# Mutating a minibinder against a YchJ-like protein

A tryptophan on one of the target's strands was the most distinctive residue of the binding site, which also took in neighbouring strands and loops rich in proline and polar residues. The target was a YchJ-like middle NTF2-like domain-containing protein from Alteromonadaceae, and the starting design was a 94-residue minibinder. All structures and outcomes here came from prediction, and none was confirmed by experiment.

Target sequence: MQCPCRSGQLYSTCCGRFIQQSEIPSCPQSLMRSRYTAFALADGQYLFHSWHESTRPDLGSLDLTDDPQHWIGLQILGHKLSDEQHGEVEFIAYSCVGGALYQLRERSDFLCEQGKWYYVSGDIHPQSGKIKNAANLPCPCLSGKKFKKCCARLD

Starting binder: RRLRLARIFHRPLADGVEYILPLDDDDDENGTVVVKVRVLSEEARSQVREIVEAIRERGSFASEDEARAFLERLLRSLGVDDFSIEILTSSSSQ

Each mutant was made from, and compared with, the best design up to that point, called the parent sequence. All mutations were in the binder.

## 1. A14K

A14K was predicted to bind better than the starting design. Ala14, in a binder loop, had rested only against the target's Thr55. Lysine kept that contact, packed against Arg56 and hydrogen-bonded to the backbone of Glu53. Its long stem and terminal amine probably let it lie along this target loop and reach a carbonyl beyond alanine's range. The mutant became the parent sequence.

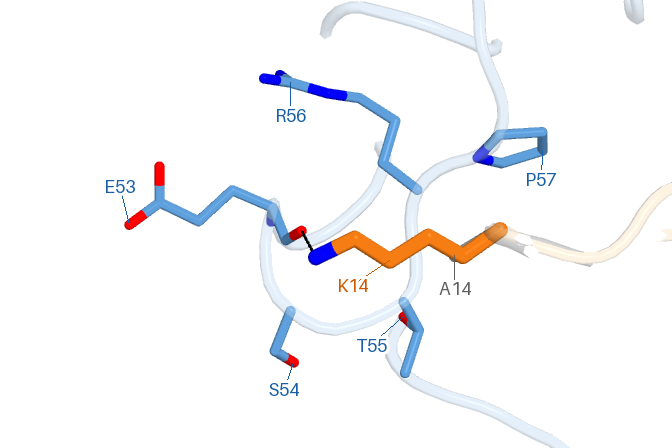
A14K beside target residues Glu53 to Pro57, with the old side chain in gray, the new one in orange and the target's residues in blue. Only one of the repeated predictions is pictured each time, with dashes for its possible hydrogen bonds; some don't hold up in repeat predictions, and the text doesn't count them.

## 2. R11D/L13H/T32R

R11D/L13H/T32R scored far below the parent sequence and gave no reliable docked structure. Arg11, on the binder's second strand, had formed a salt bridge with the target's Glu106, hydrogen-bonded to the Gly122 backbone and packed against Ile124. Aspartate would put a short, negative side chain near that glutamate, a plausible cause. However, the binder also gave up Leu13, which grazed the target's Pro57, and Thr32, which bonded to the Pro126 backbone. None of the mutations was kept.

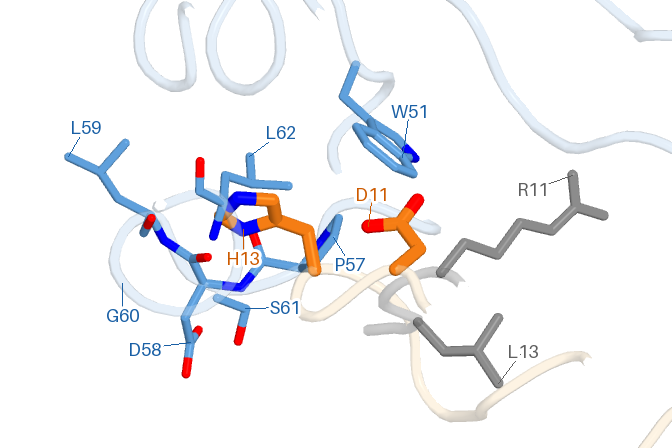
R11D and L13H superimposed on the parent's pose, with target residues Trp51 and Pro57 to Leu62.

## 3. P12S/L13F/P22E

P12S/L13F/P22E was predicted to bind far worse and was dropped, its placement on the target uncertain. Binder Pro12 had sat against the target's Pro57 and Leu62, and Pro22, on the third strand, against Ser128 and Gly129. Polar replacements may have spoiled these close fits or altered the backbone, while phenylalanine added bulk at position 13. The effects could not be separated.

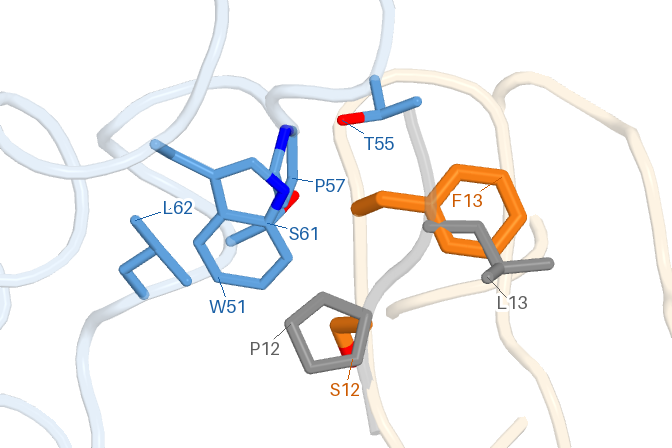
P12S and L13F superimposed on the parent's pose, near target residues Trp51, Pro57 and Leu62.

## 4. T32N

T32N scored about level with the parent sequence. On the binder's fourth strand, threonine had hydrogen-bonded to the backbone of the target's Pro126, and asparagine bonded to that of Gln127 instead. One small polar residue apparently served as well as the other along this loop, and Thr32 stayed.

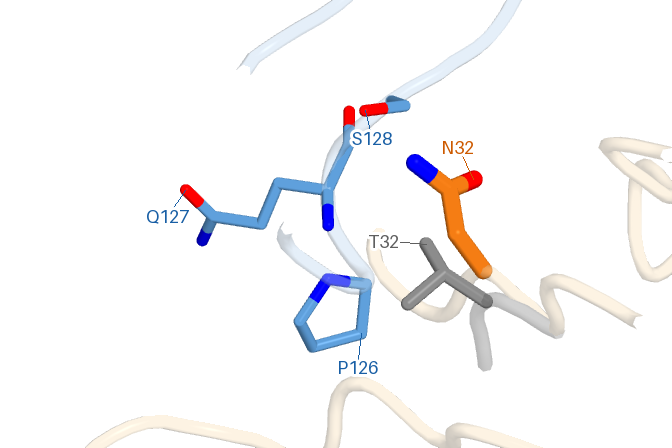
T32N beside target residues Pro126, Gln127 and Ser128.

## 5. F9Y/R11N

With F9Y/R11N, the binder was predicted to bind far worse, and no dependable complex emerged. Phe9, on its second strand, had packed against the target's Trp71 and Leu104, a nonpolar spot where tyrosine's hydroxyl might fit poorly. Asparagine lacked the charge and reach with which Arg11 had engaged the target's Glu106. Either change could have been responsible, and both were discarded.

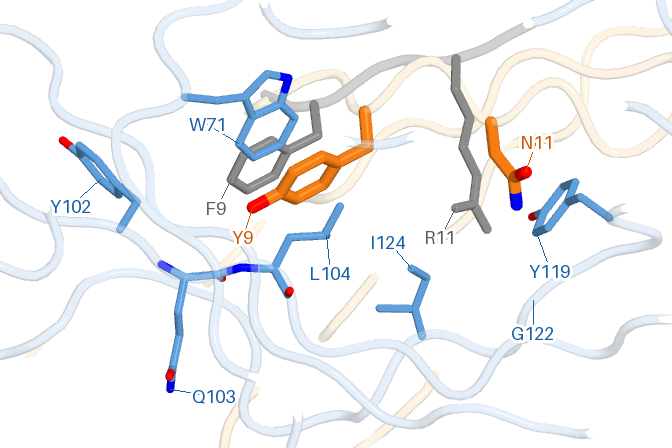
F9Y and R11N superimposed on the parent's pose, with target residues including Trp71, Leu104, Gly122 and Ile124.

## 6. R7A/P12D

R7A/P12D scored far below the parent sequence, again without a trustworthy binding mode. Arg7, in a binder loop, had hydrogen-bonded to the target's Ser95 and lain against Val97 and Tyr102. Alanine could offer little of this, and aspartate brought a charge to where Pro12 had met the target's nonpolar Pro57 and Leu62. The parent sequence was retained.

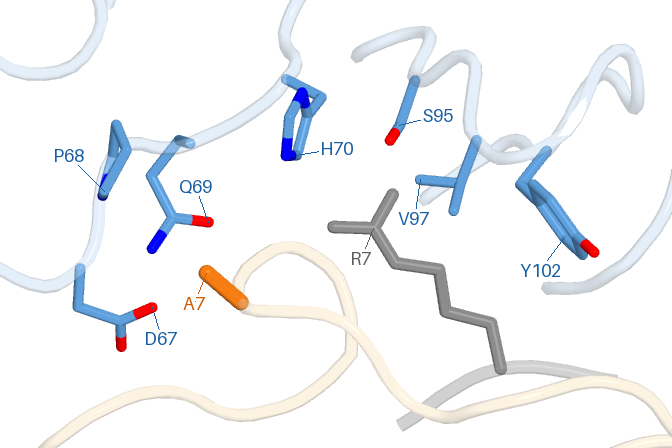
R7A superimposed on the parent's pose, near target residues Gln69, Ser95, Val97 and Tyr102.

## 7. A6F/R7Q

A6F/R7Q was predicted to bind far worse. Both new side chains packed on the target's Tyr102, but the backbone hydrogen bond from binder position 6 to that tyrosine disappeared, as did position 7's contacts with Ser95 and Val97. The bulky phenylalanine may have displaced the loop. Elsewhere, binder Arg45 gained a salt bridge with the target's Asp58 and a hydrogen bond to Ser61, evidently too little to compensate. The mutant was set aside.

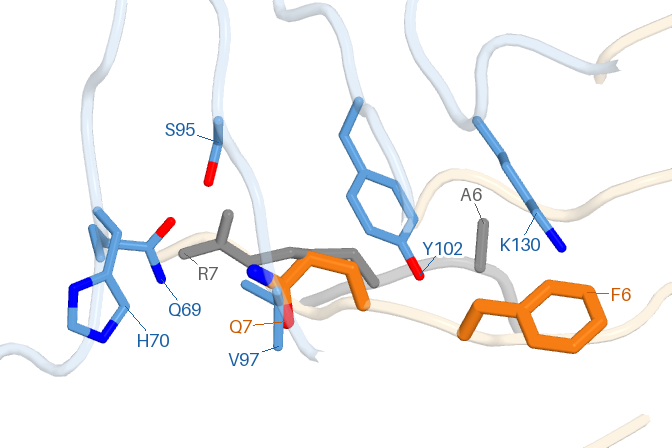
A6F and R7Q with target residues including Ser95, Val97, Tyr102 and Lys130.

## 8. R7L/F9H/K14S

R7L/F9H/K14S scored far below the parent sequence and was not kept. Leu7 only brushed the target's Val97, and Ser14 touched Thr55 without lysine's reach to Glu53 and Arg56. His9 stayed against the target's Trp71 and Leu104, added Phe39 and hydrogen-bonded to Gln69, and binder Ile8 also gained contacts. However, binder Ala6, Pro22 and Thr32 lost their links to Tyr102, Ser128 and Pro126, respectively. The pattern suggested a shifted interface, in which local gains came with losses farther away.

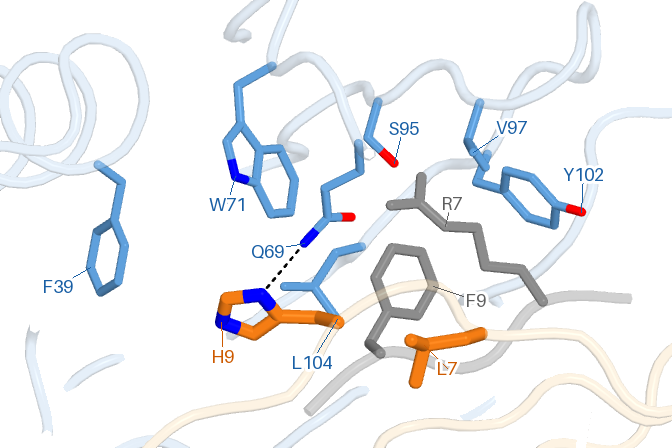
R7L and F9H among target residues including Phe39, Gln69, Trp71, Val97 and Leu104.

## 9. R7V/L13M

R7V/L13M was predicted to bind far worse, and its docking could not be trusted. Valine could not reproduce Arg7's hydrogen bond to the target's Ser95, while methionine replaced a leucine that had hardly met Pro57. These contacts did not clearly explain so large a drop. The parent sequence stood.

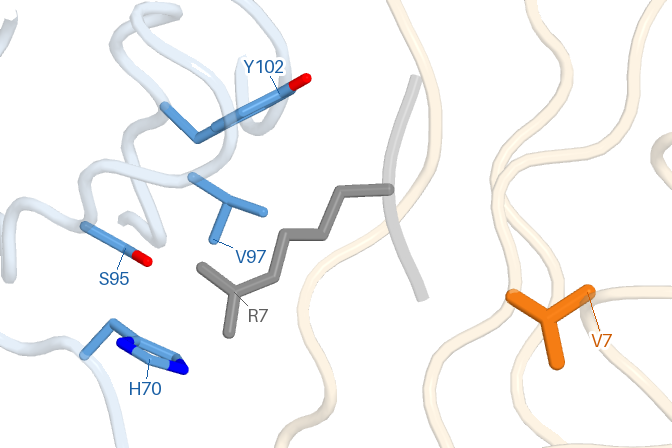
R7V superimposed on the parent's pose, beside target residues His70, Ser95, Val97 and Tyr102.

## 10. R7T/Q94T

R7T/Q94T scored above the parent sequence. Thr7 kept the packing against the target's Tyr102 while giving up Ser95 and Val97, and binder Phe9 gained contact with Gln103. Position 94, the binder's last residue, had no stable target contact before or after. Arginine was therefore dispensable at position 7, and a compact polar residue may have let the loop settle better, although the contacts did not fully explain the gain. Both mutations were carried forward.

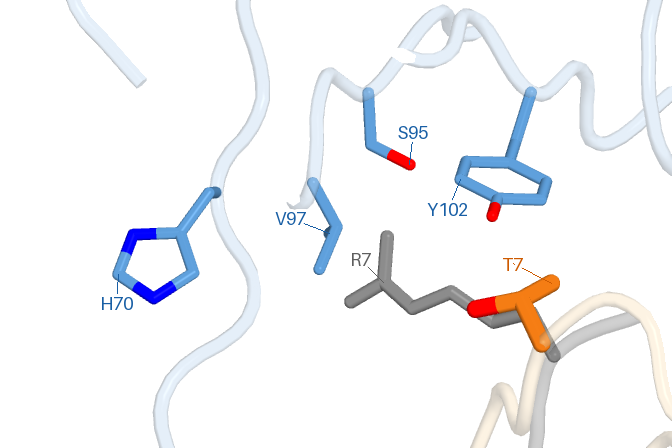
R7T beside target residues His70, Ser95, Val97 and Tyr102.

## 11. A54R/S90W

A54R/S90W was predicted to bind about as well as the parent sequence. On the binder's fifth strand, tryptophan extended serine's contact with the target's Pro126 to His125 and Gln127. Position 54, in the first helix, remained out of steady contact. Elsewhere, binder residues 8, 11 and 22 gained interactions while 6, 7 and 9 lost some, so the changes may have cancelled. The mutant was not adopted.

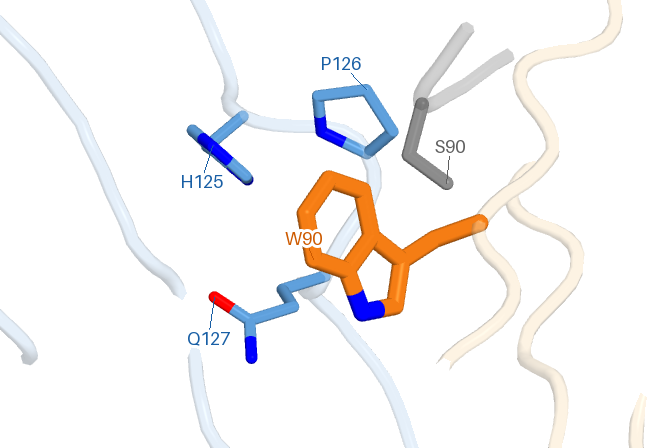
S90W beside target residues His125, Pro126 and Gln127.

## 12. F9M/P22A/D24Y

F9M/P22A/D24Y scored far below the parent sequence, yielded no credible complex and was discarded. Flexible methionine replaced the flat Phe9 ring that had packed on the target's Trp71, Gln103 and Leu104. Alanine removed the Pro22 ring from beside the target's Ser128 and Gly129, and tyrosine replaced Asp24, which had touched Lys132. Lost packing was a reasonable explanation, but no single mutation could be blamed.

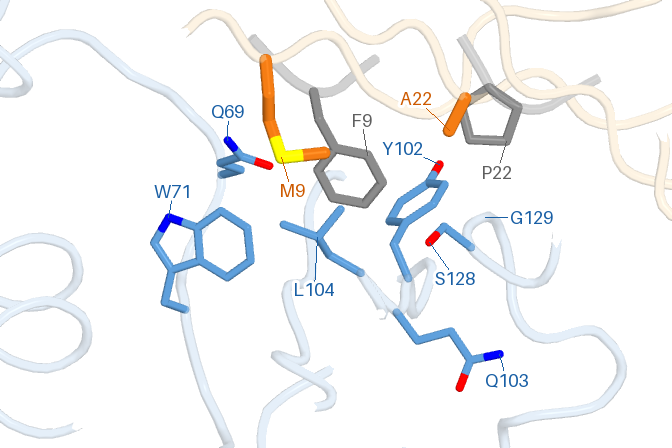
F9M and P22A superimposed on the parent's pose, with target residues including Trp71, Leu104, Ser128 and Gly129.

## 13. K36I/S90W

K36I/S90W was predicted to bind better. Lys36, on the binder's fourth strand, had made no lasting contact, whereas isoleucine packed against the target's Ile124, a nonpolar partner suited to it. Trp90 again covered the target's His125, Pro126 and Gln127. Since S90W had brought no gain alongside A54R, Ile36 was the likelier contributor, but it was never tested alone. Both mutations entered the parent sequence.

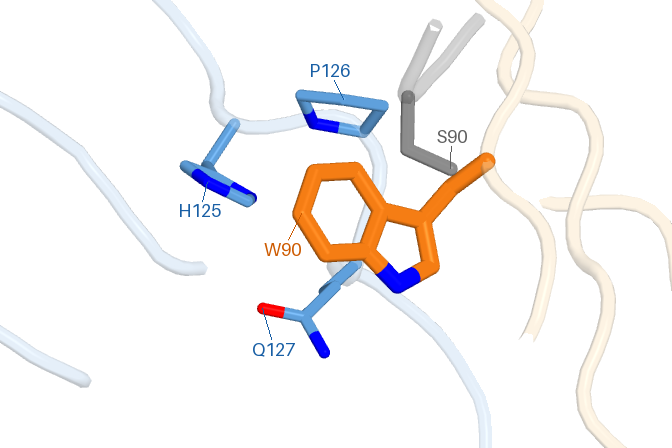
S90W with target residues His125, Pro126 and Gln127.

## 14. T32N

On this new background, T32N left the predicted binding essentially unchanged. The binder's hydrogen bond again moved from the backbone of the target's Pro126 to that of Gln127, now with some packing on Gln127 too. It still looked like an even trade, and threonine remained.

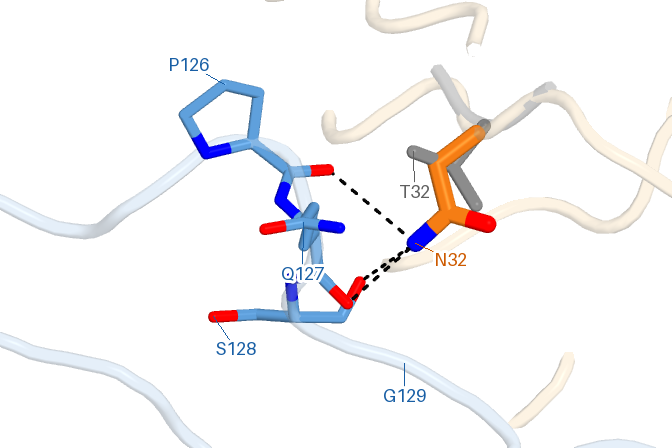
T32N alongside target residues Pro126 to Gly129.

## 15. A6T/K14R/R45S

A6T/K14R/R45S scored on a par with the parent sequence and was not taken forward. Thr6 preserved the backbone hydrogen bond to the target's Tyr102, while its packing moved to Lys130. Arg14 behaved much like lysine, bonding to the target's Glu53 backbone and lying along Ser54 to Arg56, though a hydrogen bond to Ser54 was lost. In the binder's first helix, Ser45 gave up arginine's bond to the target's Gly60 backbone and scarcely reached Ser61. Arg45 thus seemed nonessential, unless the other mutations offset its loss.

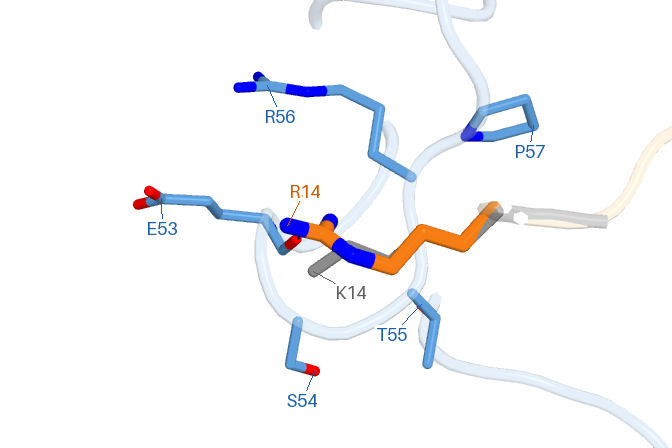
K14R along target residues Glu53 to Pro57.

## 16. H10K/D24A/T32N

H10K/D24A/T32N scored above the parent sequence and replaced it. Asn32 now hydrogen-bonded to the backbones of the target's Pro126 and Ser128. Lys10 exchanged histidine's packing on Asp67 for a loose approach to Asp66, Asp67 and Pro68, where a positive charge might be welcome. Ala24 shed aspartate's faint contacts with the target's Lys130 and Lys132.

Elsewhere, binder Thr7 gained a hydrogen bond to Gln69 and Pro12 reached Trp51, while Lys14 lost its bond to Ser54. Because T32N alone had twice been neutral, the gain probably required at least one of the other mutations.

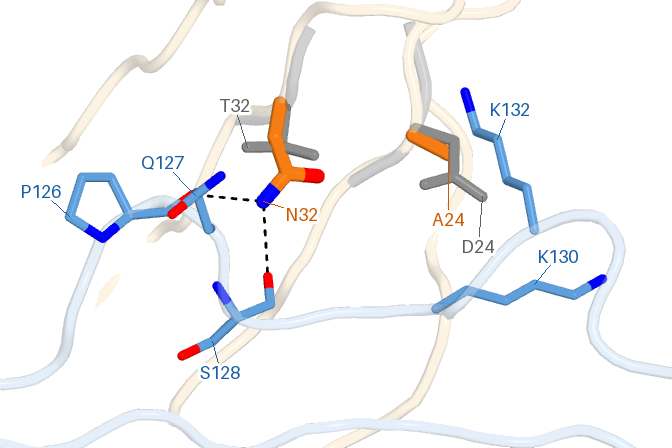
D24A and T32N with target residues Pro126, Gln127, Ser128, Lys130 and Lys132.

## 17. T7S/K14A/V34I

T7S/K14A/V34I was predicted to bind far worse and was rejected. Ser7 still met the target's Tyr102 but lost the hydrogen bond to Gln69. Ala14 gave up the target's Glu53 and Arg56, undoing the first mutant's improvement and probably accounting for part of the drop. Ile34 added Ser128 to valine's contact with Pro126, and Lys10 settled on Asp67, but binder Phe9, Pro22 and Trp90 all lost some packing.

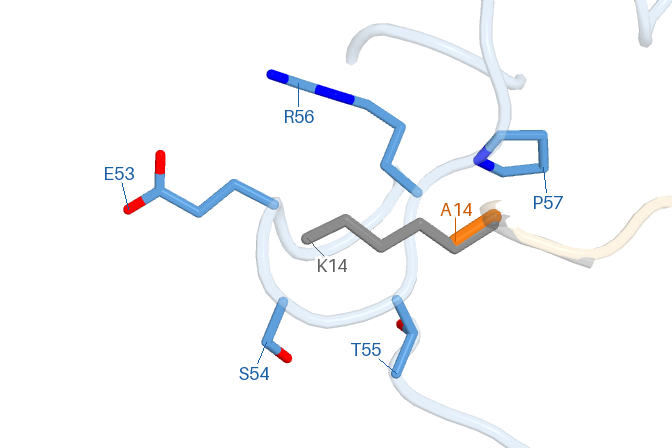
K14A beside target residues Glu53 to Pro57.

## 18. K10P

K10P scored below the parent sequence. Proline lost lysine's light touch on the target's Asp66 to Pro68. Its neighbours suffered too, as binder Phe9 left the target's Gln103 and Arg11 lost its hydrogen bond to the Gly122 backbone. Proline constrains the backbone and lacks an amide hydrogen, so it may have distorted the strand carrying both residues. Lys10 was retained.

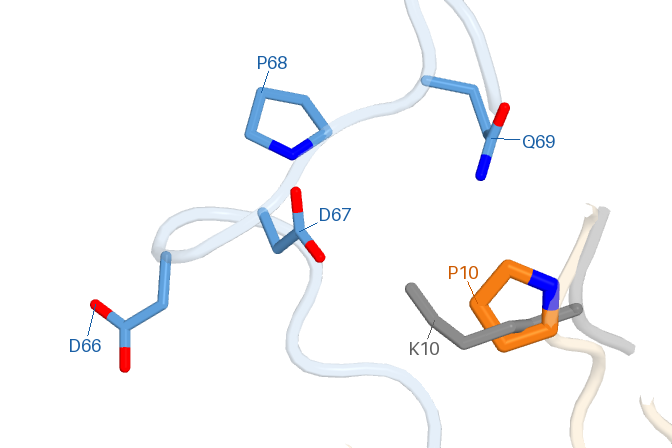
K10P near target residues Asp66, Asp67, Pro68 and Gln69.

## The final design

The best design was mutant 16, which carried R7T/H10K/A14K/D24A/T32N/K36I/S90W/Q94T. It was predicted to bind far better than the starting design, and its interface was modelled with confidence.

Final binder: RRLRLATIFKRPLKDGVEYILPLADDDDENGNVVVIVRVLSEEARSQVREIVEAIRERGSFASEDEARAFLERLLRSLGVDDFSIEILTWSSST

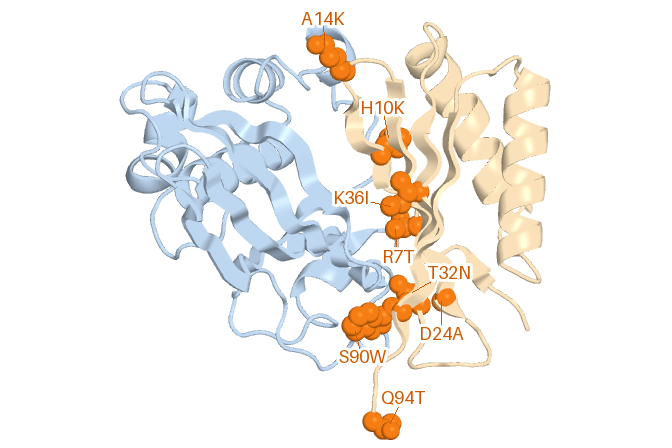
The whole final complex, with the target in pale blue, the binder in pale orange and the side chains that differ from the start as orange spheres.

## What the predictions favored

The predictions favored an intact second strand in the binder, with Phe9 on the target's Trp71 and Leu104, Arg11 paired with Glu106, and Pro12 against Trp51, Pro57 and Leu62. Every mutant that altered these positions scored far lower, as did those replacing Pro22 beside the target's Ser128 and Gly129, although each carried other mutations too.

The clearest single preference was for a long, basic side chain at binder position 14, reaching the target's Glu53 backbone. Lysine outscored alanine, and arginine appeared tolerated. At position 7, threonine was the best-supported choice beside the target's Gln69 and Tyr102.

The target's Ile124 and Pro126 were best matched by nonpolar packing, from binder Ile20 and Ile36 on the former and Val34, Leu88 and Trp90 on the latter. A small polar residue at position 32, threonine or asparagine, suited the nearby target backbone.

The predictions argued against proline at binder position 10 and short side chains at 14. Less directly, they disfavored losing the positive charge at 11, placing polar residues at 12 and adding a bulky ring at 6.